# Designing a minibinder against a YffH/AdpP family nudix-type nucleoside diphosphatase

Target sequence: MDFEEKTIKRQKIYKGNITEYEVFTVELPNGQEASREIVWHGDAAGVLAFKDDKLICVKQYRKPIERLSIELPCGLIEEGETADQAALRELEEETGYRALDLNYVTEFYNSPGFTNEKLYLYESEDLTQVEEPLDQDPDEFIEVVKLSYDQAWDLVDQGLINDSKTIFALYYWQLKLAKGD

Starting minibinder: GRSRESIVSAEQLAELESLVRRALKEGDPEAREQAIAFLRQLIAEAEADPDVPNNPRDRRMLGLARLMLAYIEAQ

Co-folded model of the target and the binder:
Amino acid sequence: MDFEEKTIKRQKIYKGNITEYEVFTVELPNGQEASREIVWHGDAAGVLAFKDDKLICVKQYRKPIERLSIELPCGLIEEGETADQAALRELEEETGYRALDLNYVTEFYNSPGFTNEKLYLYESEDLTQVEEPLDQDPDEFIEVVKLSYDQAWDLVDQGLINDSKTIFALYYWQLKLAKGD
Amino acid sequence: GRSRESIVSAEQLAELESLVRRALKEGDPEAREQAIAFLRQLIAEAEADPDVPNNPRDRRMLGLARLMLAYIEAQ
Repeated sequence: MDFEEKTIKRQKIYKGNITEYEVFTVELPNGQEASREIVWHGDAAGVLAFKDDKLICVKQYRKPIERLSIELPCGLIEEGETADQAALRELEEETGYRALDLNYVTEFYNSPGFTNEKLYLYESEDLTQVEEPLDQDPDEFIEVVKLSYDQAWDLVDQGLINDSKTIFALYYWQLKLAKGD
Repeated sequence: GRSRESIVSAEQLAELESLVRRALKEGDPEAREQAIAFLRQLIAEAEADPDVPNNPRDRRMLGLARLMLAYIEAQ
């Protein structure tokens, strides 16, 4: 049984620069109708970037939760870009660090119950600080934060680290430490 | 309430990480013995400490120590 929900109709509600919102009417496997509210979103790439045994993070305001958030550097994959190219670019743009190598860690859907956004995560431990970093978008205000393992977990306890990709990164980091990596 | 000090200092954690890395990556038998001894003592002290269950930092450090020991002993 594939539990497919067949599209009966779809209604475009809003198309913005980054997202498109649609409401679907679907037929459930039992023949009944249901509504599905869907946000279409491009994919993103982020980096677990380590320098001097610290994780390089960014602090920024997140309008949907109306608070400051400390997170992995991360951003949209642009047209013509591969996920690893986007990860390198976003790391440099947001932090001023350039990764000299990049290792694939994982990928996942952030919230498949309502959006198709997929996130690719990479890791680097070989960073150099650039003198002339790539330009940031004019509406971005980002602060670089370097965190020890314990400092990062303290921020989780304080609610400043509270997004899924960054919390995943801290458990990934725990496993690295346990393995001697 | 104010957080109490961690059951492991930053310096002790750095030393432990070095021992674990040398034990697992370099196959250093002296580092392995030292890491196991350090981890077993840390775990025993943390399990006996009534304040550890109520301190998130200490709980996570105990969890990390248990993982390190399990991986080393599985070698």

Nothing here has been tested at the bench: all structures and all effects on binding are a model's predictions.

## Round 1: L64Y

L64Y, in helix 3 of the binder, is predicted to be harmful. The substitution trades leucine for a larger aromatic side chain with a polar tip. Neither version can be placed reliably on the target, so there are no contacts to explain the difference. The starting design remains the parent, the best design so far and the basis of the next round.

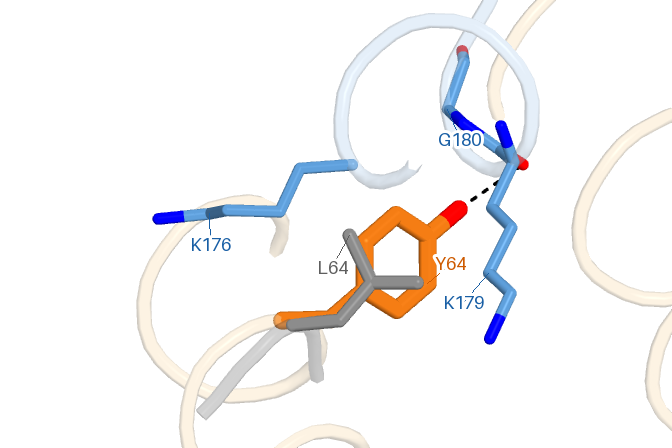
L64Y near target K176, K179 and G180, with the old binder laid onto the new pose; the old side chain is gray, the new one orange and target residues blue. Dashes in these pictures mark polar contacts in a single prediction; some don't hold up in repeat predictions, and the text doesn't count them.

## Round 2: R60M

With R60M, also in helix 3, predicted binding is reduced. Methionine keeps a long, flexible side chain but gives up arginine's positive charge. The binder's position is uncertain both before and after, so we cannot point to a lost interaction. The parent keeps R60.

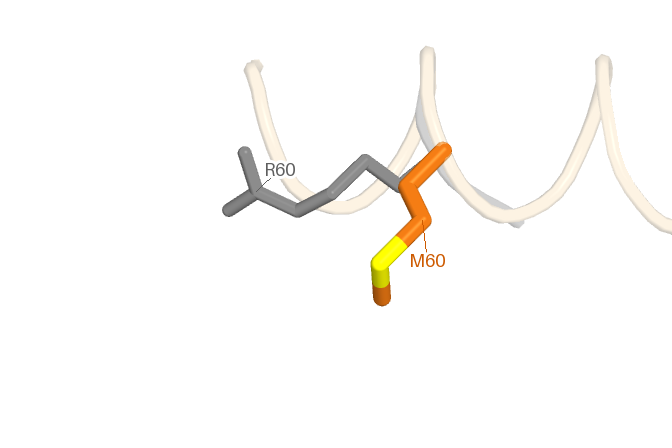
R60M, with the old binder laid onto the new pose and no target residue close enough to draw.

## Round 3: G63Q

The G63Q variant is predicted to bind better. The parent, with glycine at this helix 3 position, has no dependable placement, whereas the variant settles on the target with Q63 grazing target Q174.

So light a touch may not be the whole explanation. Glycine tends to destabilize helices, and glutamine could steady helix 3 while also offering an amide to the target. G63Q is carried forward.

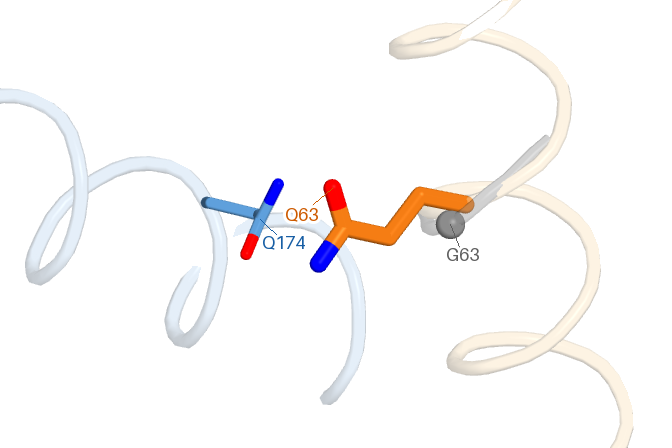
G63Q beside target Q174.

## Round 4: N55R

N55R leaves predicted binding essentially unchanged. Position 55 lies in a binder loop, where neither asparagine nor arginine makes lasting contact with the target. The added positive charge apparently finds no partner, and the parent stays as it is.

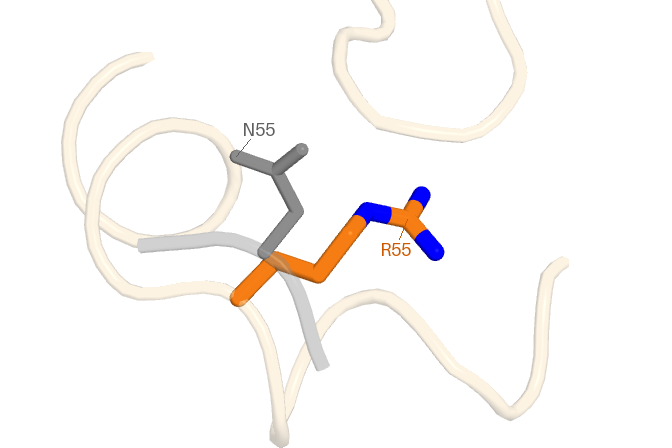
N55R, with no target residue close enough to draw.

## Round 5: E17I

Predicted binding is greatly improved by E17I, in helix 1. Both the old glutamate and the new isoleucine rest against target L177. The likely difference is chemical fit: a carboxylate is costly to shield from water beside a leucine, while isoleucine meets it with a wholly nonpolar surface.

Other contacts shift too. Binder R21 gains a salt bridge with target D53, while binder L64 leaves target L177 and binder L67 leaves target A178. The benefit may therefore include a better seating of the whole binder. E17I joins the parent.

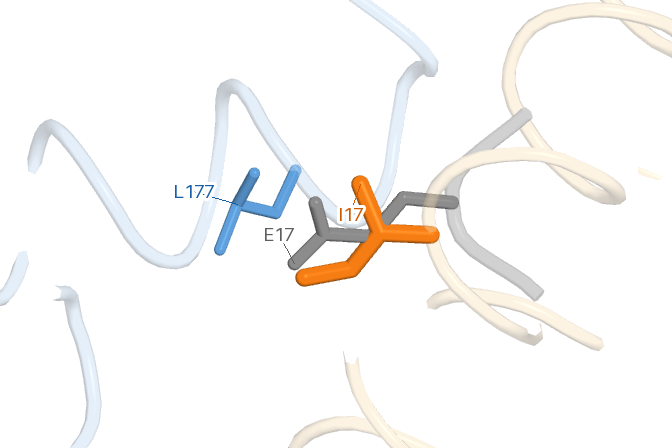
E17I beside target L177.

## Round 6: L67I

L67I is predicted to weaken binding. In the parent, this helix 3 leucine lies against target Q174; the isoleucine contacts target A178 instead.

The two side chains have the same size and similar hydrophobicity, which suggests that shape matters here. Isoleucine branches closer to the backbone, and may be less able to reach Q174 or less comfortable in the helix. L67 is retained.

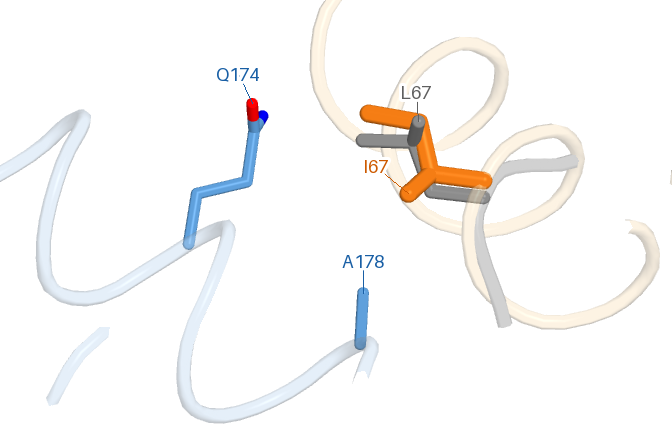
L67I with target Q174 and A178.

## Round 7: A14E

A14E, in helix 1, is predicted to be helpful. Alanine has no persistent contact with the target, and the longer glutamate just brushes target S148, a loop residue. Meanwhile, binder R57 loses a salt bridge with target D154.

A polar side chain is a reasonable neighbour for serine, but these contacts do not account well for the gain. The variant becomes the parent.

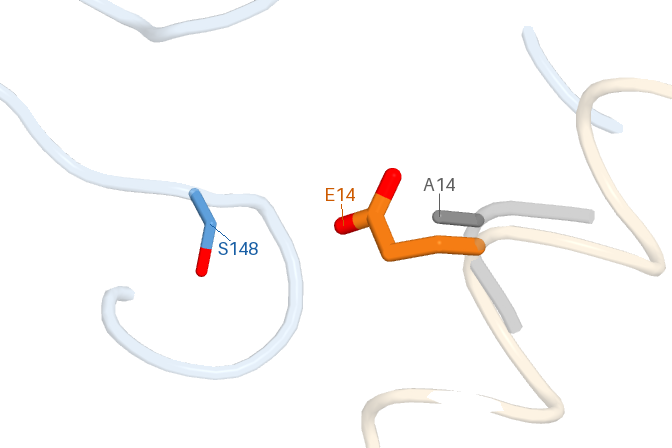
A14E beside target S148.

## Round 8: Y71I

Y71I lowers predicted binding. The tyrosine in helix 3 spreads across target L175, A178 and K179. Isoleucine keeps A178 and K179 but no longer reaches L175, and binder R21 also loses its contact with target G180.

A broad ring can cover both nonpolar side chains and the hydrocarbon stem of a lysine. Isoleucine is hydrophobic but probably too short to span this patch. The parent keeps Y71.

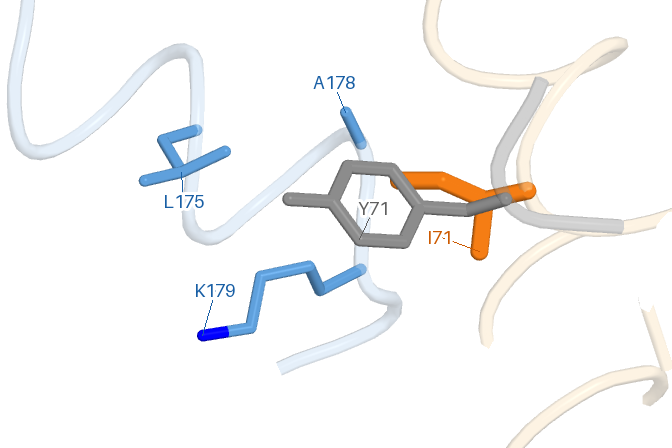
Y71I with target L175, A178 and K179.

## Round 9: R60V

The R60V variant is predicted to bind far worse. In the present parent, R60 lies against target W153 and forms a salt bridge with target D157. With valine, the binder no longer has a well-defined position on the target.

Arginine suits this pair of residues because it can lie along an aromatic ring while presenting a positive charge to a carboxylate. Valine has neither the reach nor the charge, which plausibly explains the loss. It is not adopted.

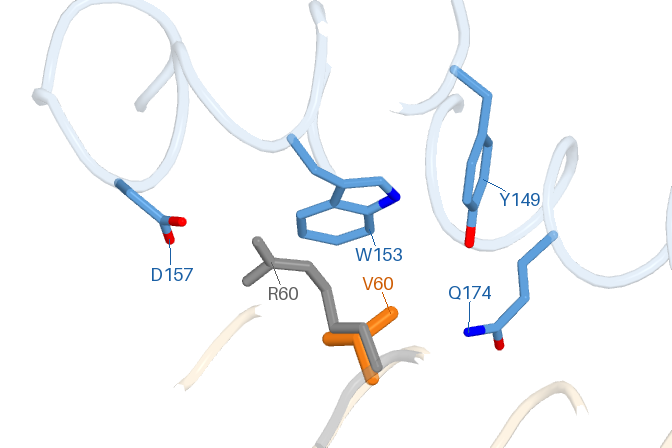
R60V, with the variant laid onto the earlier design's pose, near target Y149, W153, D157 and Q174.

## Round 10: S6G, A10S and E45R

Together, S6G, A10S and E45R improve predicted binding. Position 6, in a loop, and position 45, in helix 2, make no sustained target contact before or after. In helix 1, A10 only skims target D150, whereas S10 forms a hydrogen bond with it.

A small hydroxyl is a natural partner for a nearby carboxylate, so this bond is a plausible contributor. The other substitutions could act through the binder's flexibility or overall charge, however, and none is tested alone. All three are carried forward.

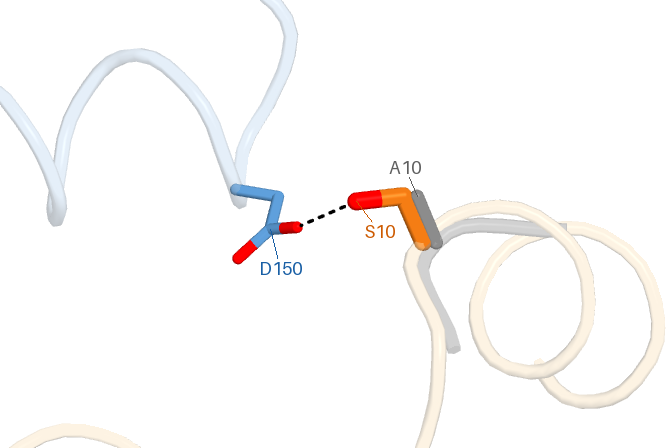
A10S beside target D150.

## Round 11: E5N

E5N is predicted to be harmless, with no clear benefit. Neither glutamate nor asparagine engages the target from this loop position. Binder L64 picks up a contact with target Y149, but an additional contact need not make a better design. The parent is unchanged.

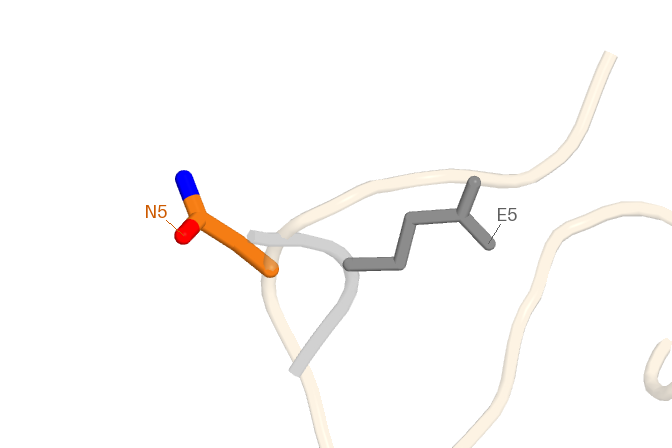
E5N, with no target residue close enough to draw.

## Round 12: R60F

With R60F, predicted binding is sharply reduced. The parent's arginine contacts target W153 and pairs with target D157, while the phenylalanine variant cannot be placed with any certainty.

Phenylalanine could in principle stack with tryptophan, but it cannot form a salt bridge. Methionine, valine and phenylalanine differ widely in shape, and all fare worse than arginine, although methionine was tried before the binder had a settled position. Their shared lack of positive charge is the simplest explanation. R60 stays.

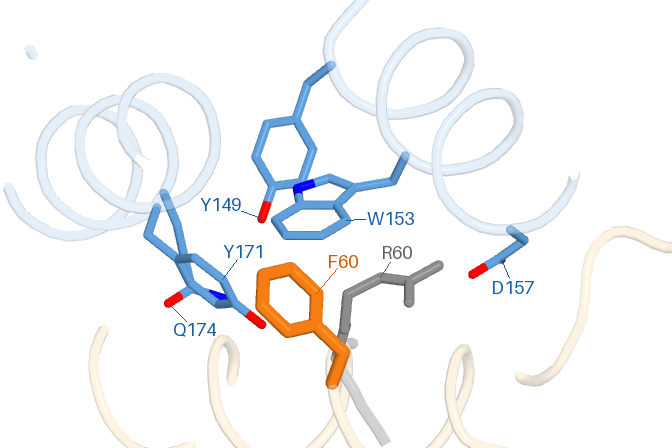
R60F, with the variant laid onto the earlier design's pose, near target Y149, W153, D157, Y171 and Q174.

## Round 13: K25H, R57P and Q63H

The combination of K25H, R57P and Q63H is predicted to be very harmful. In helix 1, K25 rests against target G180 and D181 and forms a salt bridge with D181. H25 still touches G180 and makes hydrogen bonds to D181 and to the backbone of target K179 and G180, but the salt bridge is gone, as expected for a mostly neutral side chain.

In helix 3, R57 has a salt bridge with target D150, whereas P57 only grazes target D157. Q63 lies against target Q174 and hydrogen bonds to it, while H63 makes only a glancing contact. Elsewhere, binder L13 loses target D150, binder L67 moves from target Q174 to A178, and binder L64 gains target Y149.

The new hydrogen bonds apparently do not make up for the lost polar pairings, and proline may also disturb the helix backbone. We cannot divide the blame among the substitutions, and none is kept.

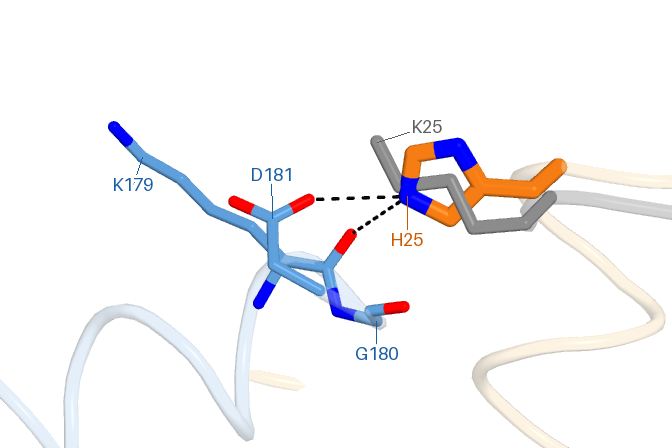
K25H with target K179, G180 and D181.

## Round 14: R21V, L64V and L67E

A variant carrying R21V, L64V and L67E is predicted to bind much worse. In the parent, R21 in helix 1 pairs with target D53 and touches target G180. In helix 3, L64 sits against target A178 and L67 against target Q174. The variant has no reliable binding arrangement.

Each change could contribute: V21 cannot form the salt bridge, V64 has less reach, and E67 puts a charge where a nonpolar side chain met the target. Their separate effects are unknown, and the parent stands.

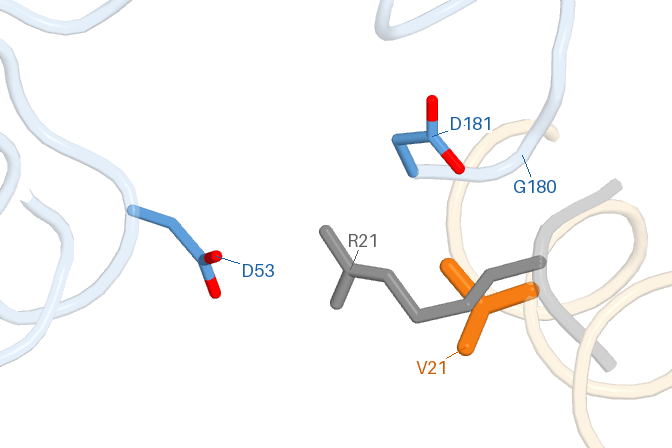
R21V, with the variant laid onto the earlier design's pose, near target D53, G180 and D181.

## Round 15: K25E

Predicted binding is reduced by K25E. Lysine contacts target G180 and D181, forming a salt bridge with the latter, while glutamate retains only a faint touch on G180.

Reversing the charge probably turns attraction to D181 into repulsion. This substitution is made alone, so it supports a positive charge at position 25 more directly than round 13 does. K25 is retained.

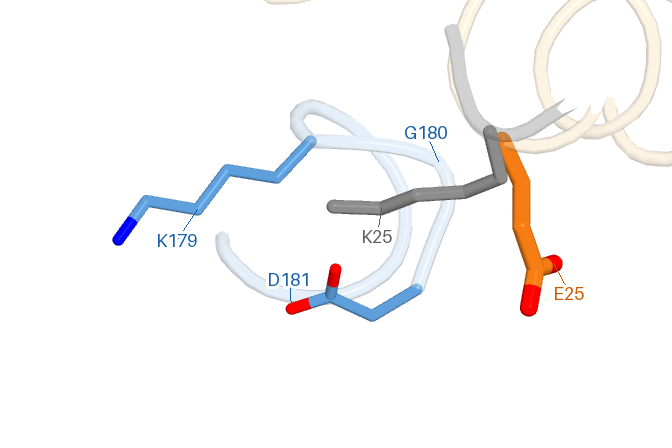
K25E with target K179, G180 and D181.

## Round 16: L24Y

L24Y is predicted to be harmful. Leucine and tyrosine both lie against target K179 and G180 from helix 1, so the visible changes are in their neighbours. Binder K25 loses its contact with G180 and its salt bridge with target D181, while binder R21 gains a hydrogen bond to the D181 backbone.

The bulkier ring may shift the end of the target chain away from K25, an exchange that the new hydrogen bond does not seem to repay. The parent keeps L24.

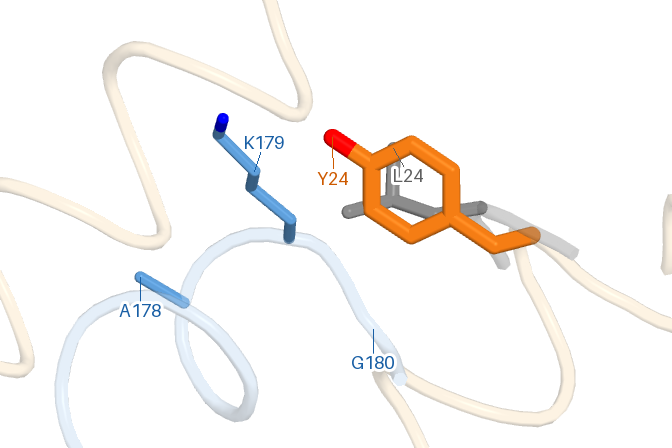
L24Y with target A178, K179 and G180.

## Round 17: L24V

With L24V, predicted binding is about the same. Valine keeps the contact with target K179 but not with G180, and binder Y71 loses its contacts with target L175 and A178.

Position 24 thus seems to tolerate a smaller side chain better than a larger one. The contacts do not explain why these losses cost so little, and they caution against attributing the Y71I result to L175 alone. The parent is not replaced.

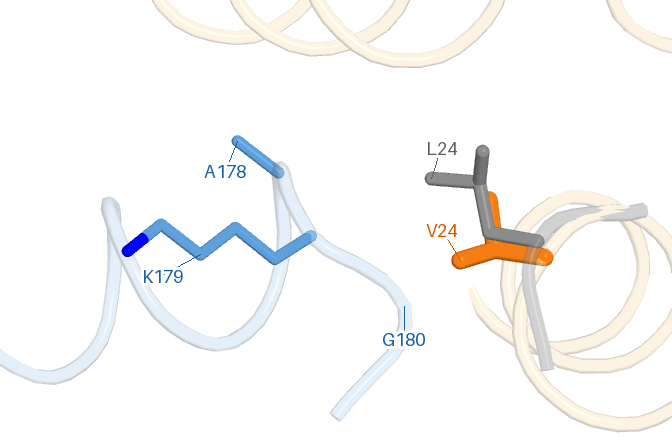
L24V with target A178, K179 and G180.

## What this target wants from a binder

The best design overall comes from round 10 and carries S6G, A10S, A14E, E17I, E45R and G63Q. It is predicted to bind far better than the starting design, with a confidently modelled interface.

Final sequence: GRSREGIVSSEQLEELISLVRRALKEGDPEAREQAIAFLRQLIARAEADPDVPNNPRDRRMLQLARLMLAYIEAQ

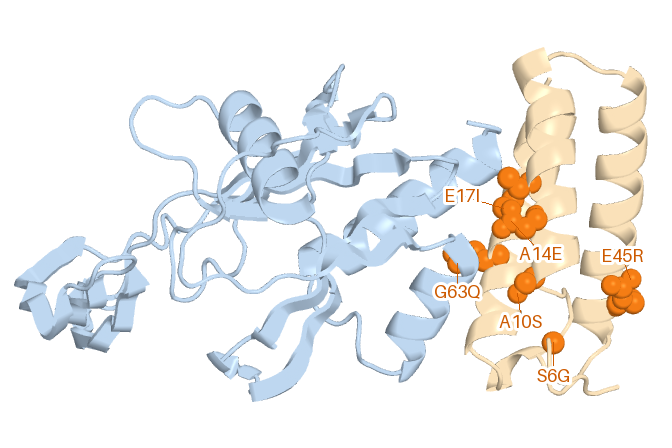
The whole final complex, with the target pale blue, the binder pale orange and the side chains that differ from the start as orange spheres.

The predictions favor a largely nonpolar patch, formed by binder helices 1 and 3, against the target's last helix and the tail that follows it. Binder position 17 prefers a hydrophobic side chain such as isoleucine against target L177. Binder L64 and M68 cover target A178, L67 meets Q174, and the broad ring of Y71 spans L175, A178 and K179. Position 24 suits leucine or valine beside target K179.

Around this patch, the predictions favor positive charges facing the target's aspartates. The best supported is binder R60, against target W153 and D157, followed by K25 with target D181. Binder R21 pairs with target D53 and R57 with target D150, though both were changed only in combinations. Neutral hydrogen bonding groups complete the interface: binder Q63 with target Q174, and S10 with target D150, which binder L13 also touches. Glutamate is preferred to alanine at binder position 14, for unclear reasons.

The predictions argue against glutamate at binder positions 17 and 25, nonpolar replacements for R60, glycine at 63, tyrosine at 24, and isoleucine at 67 or 71. Tyrosine at 64 is also disfavored, on weaker evidence. The single substitutions at loop positions 5 and 55, which make no lasting target contact, offer no clear predicted gain.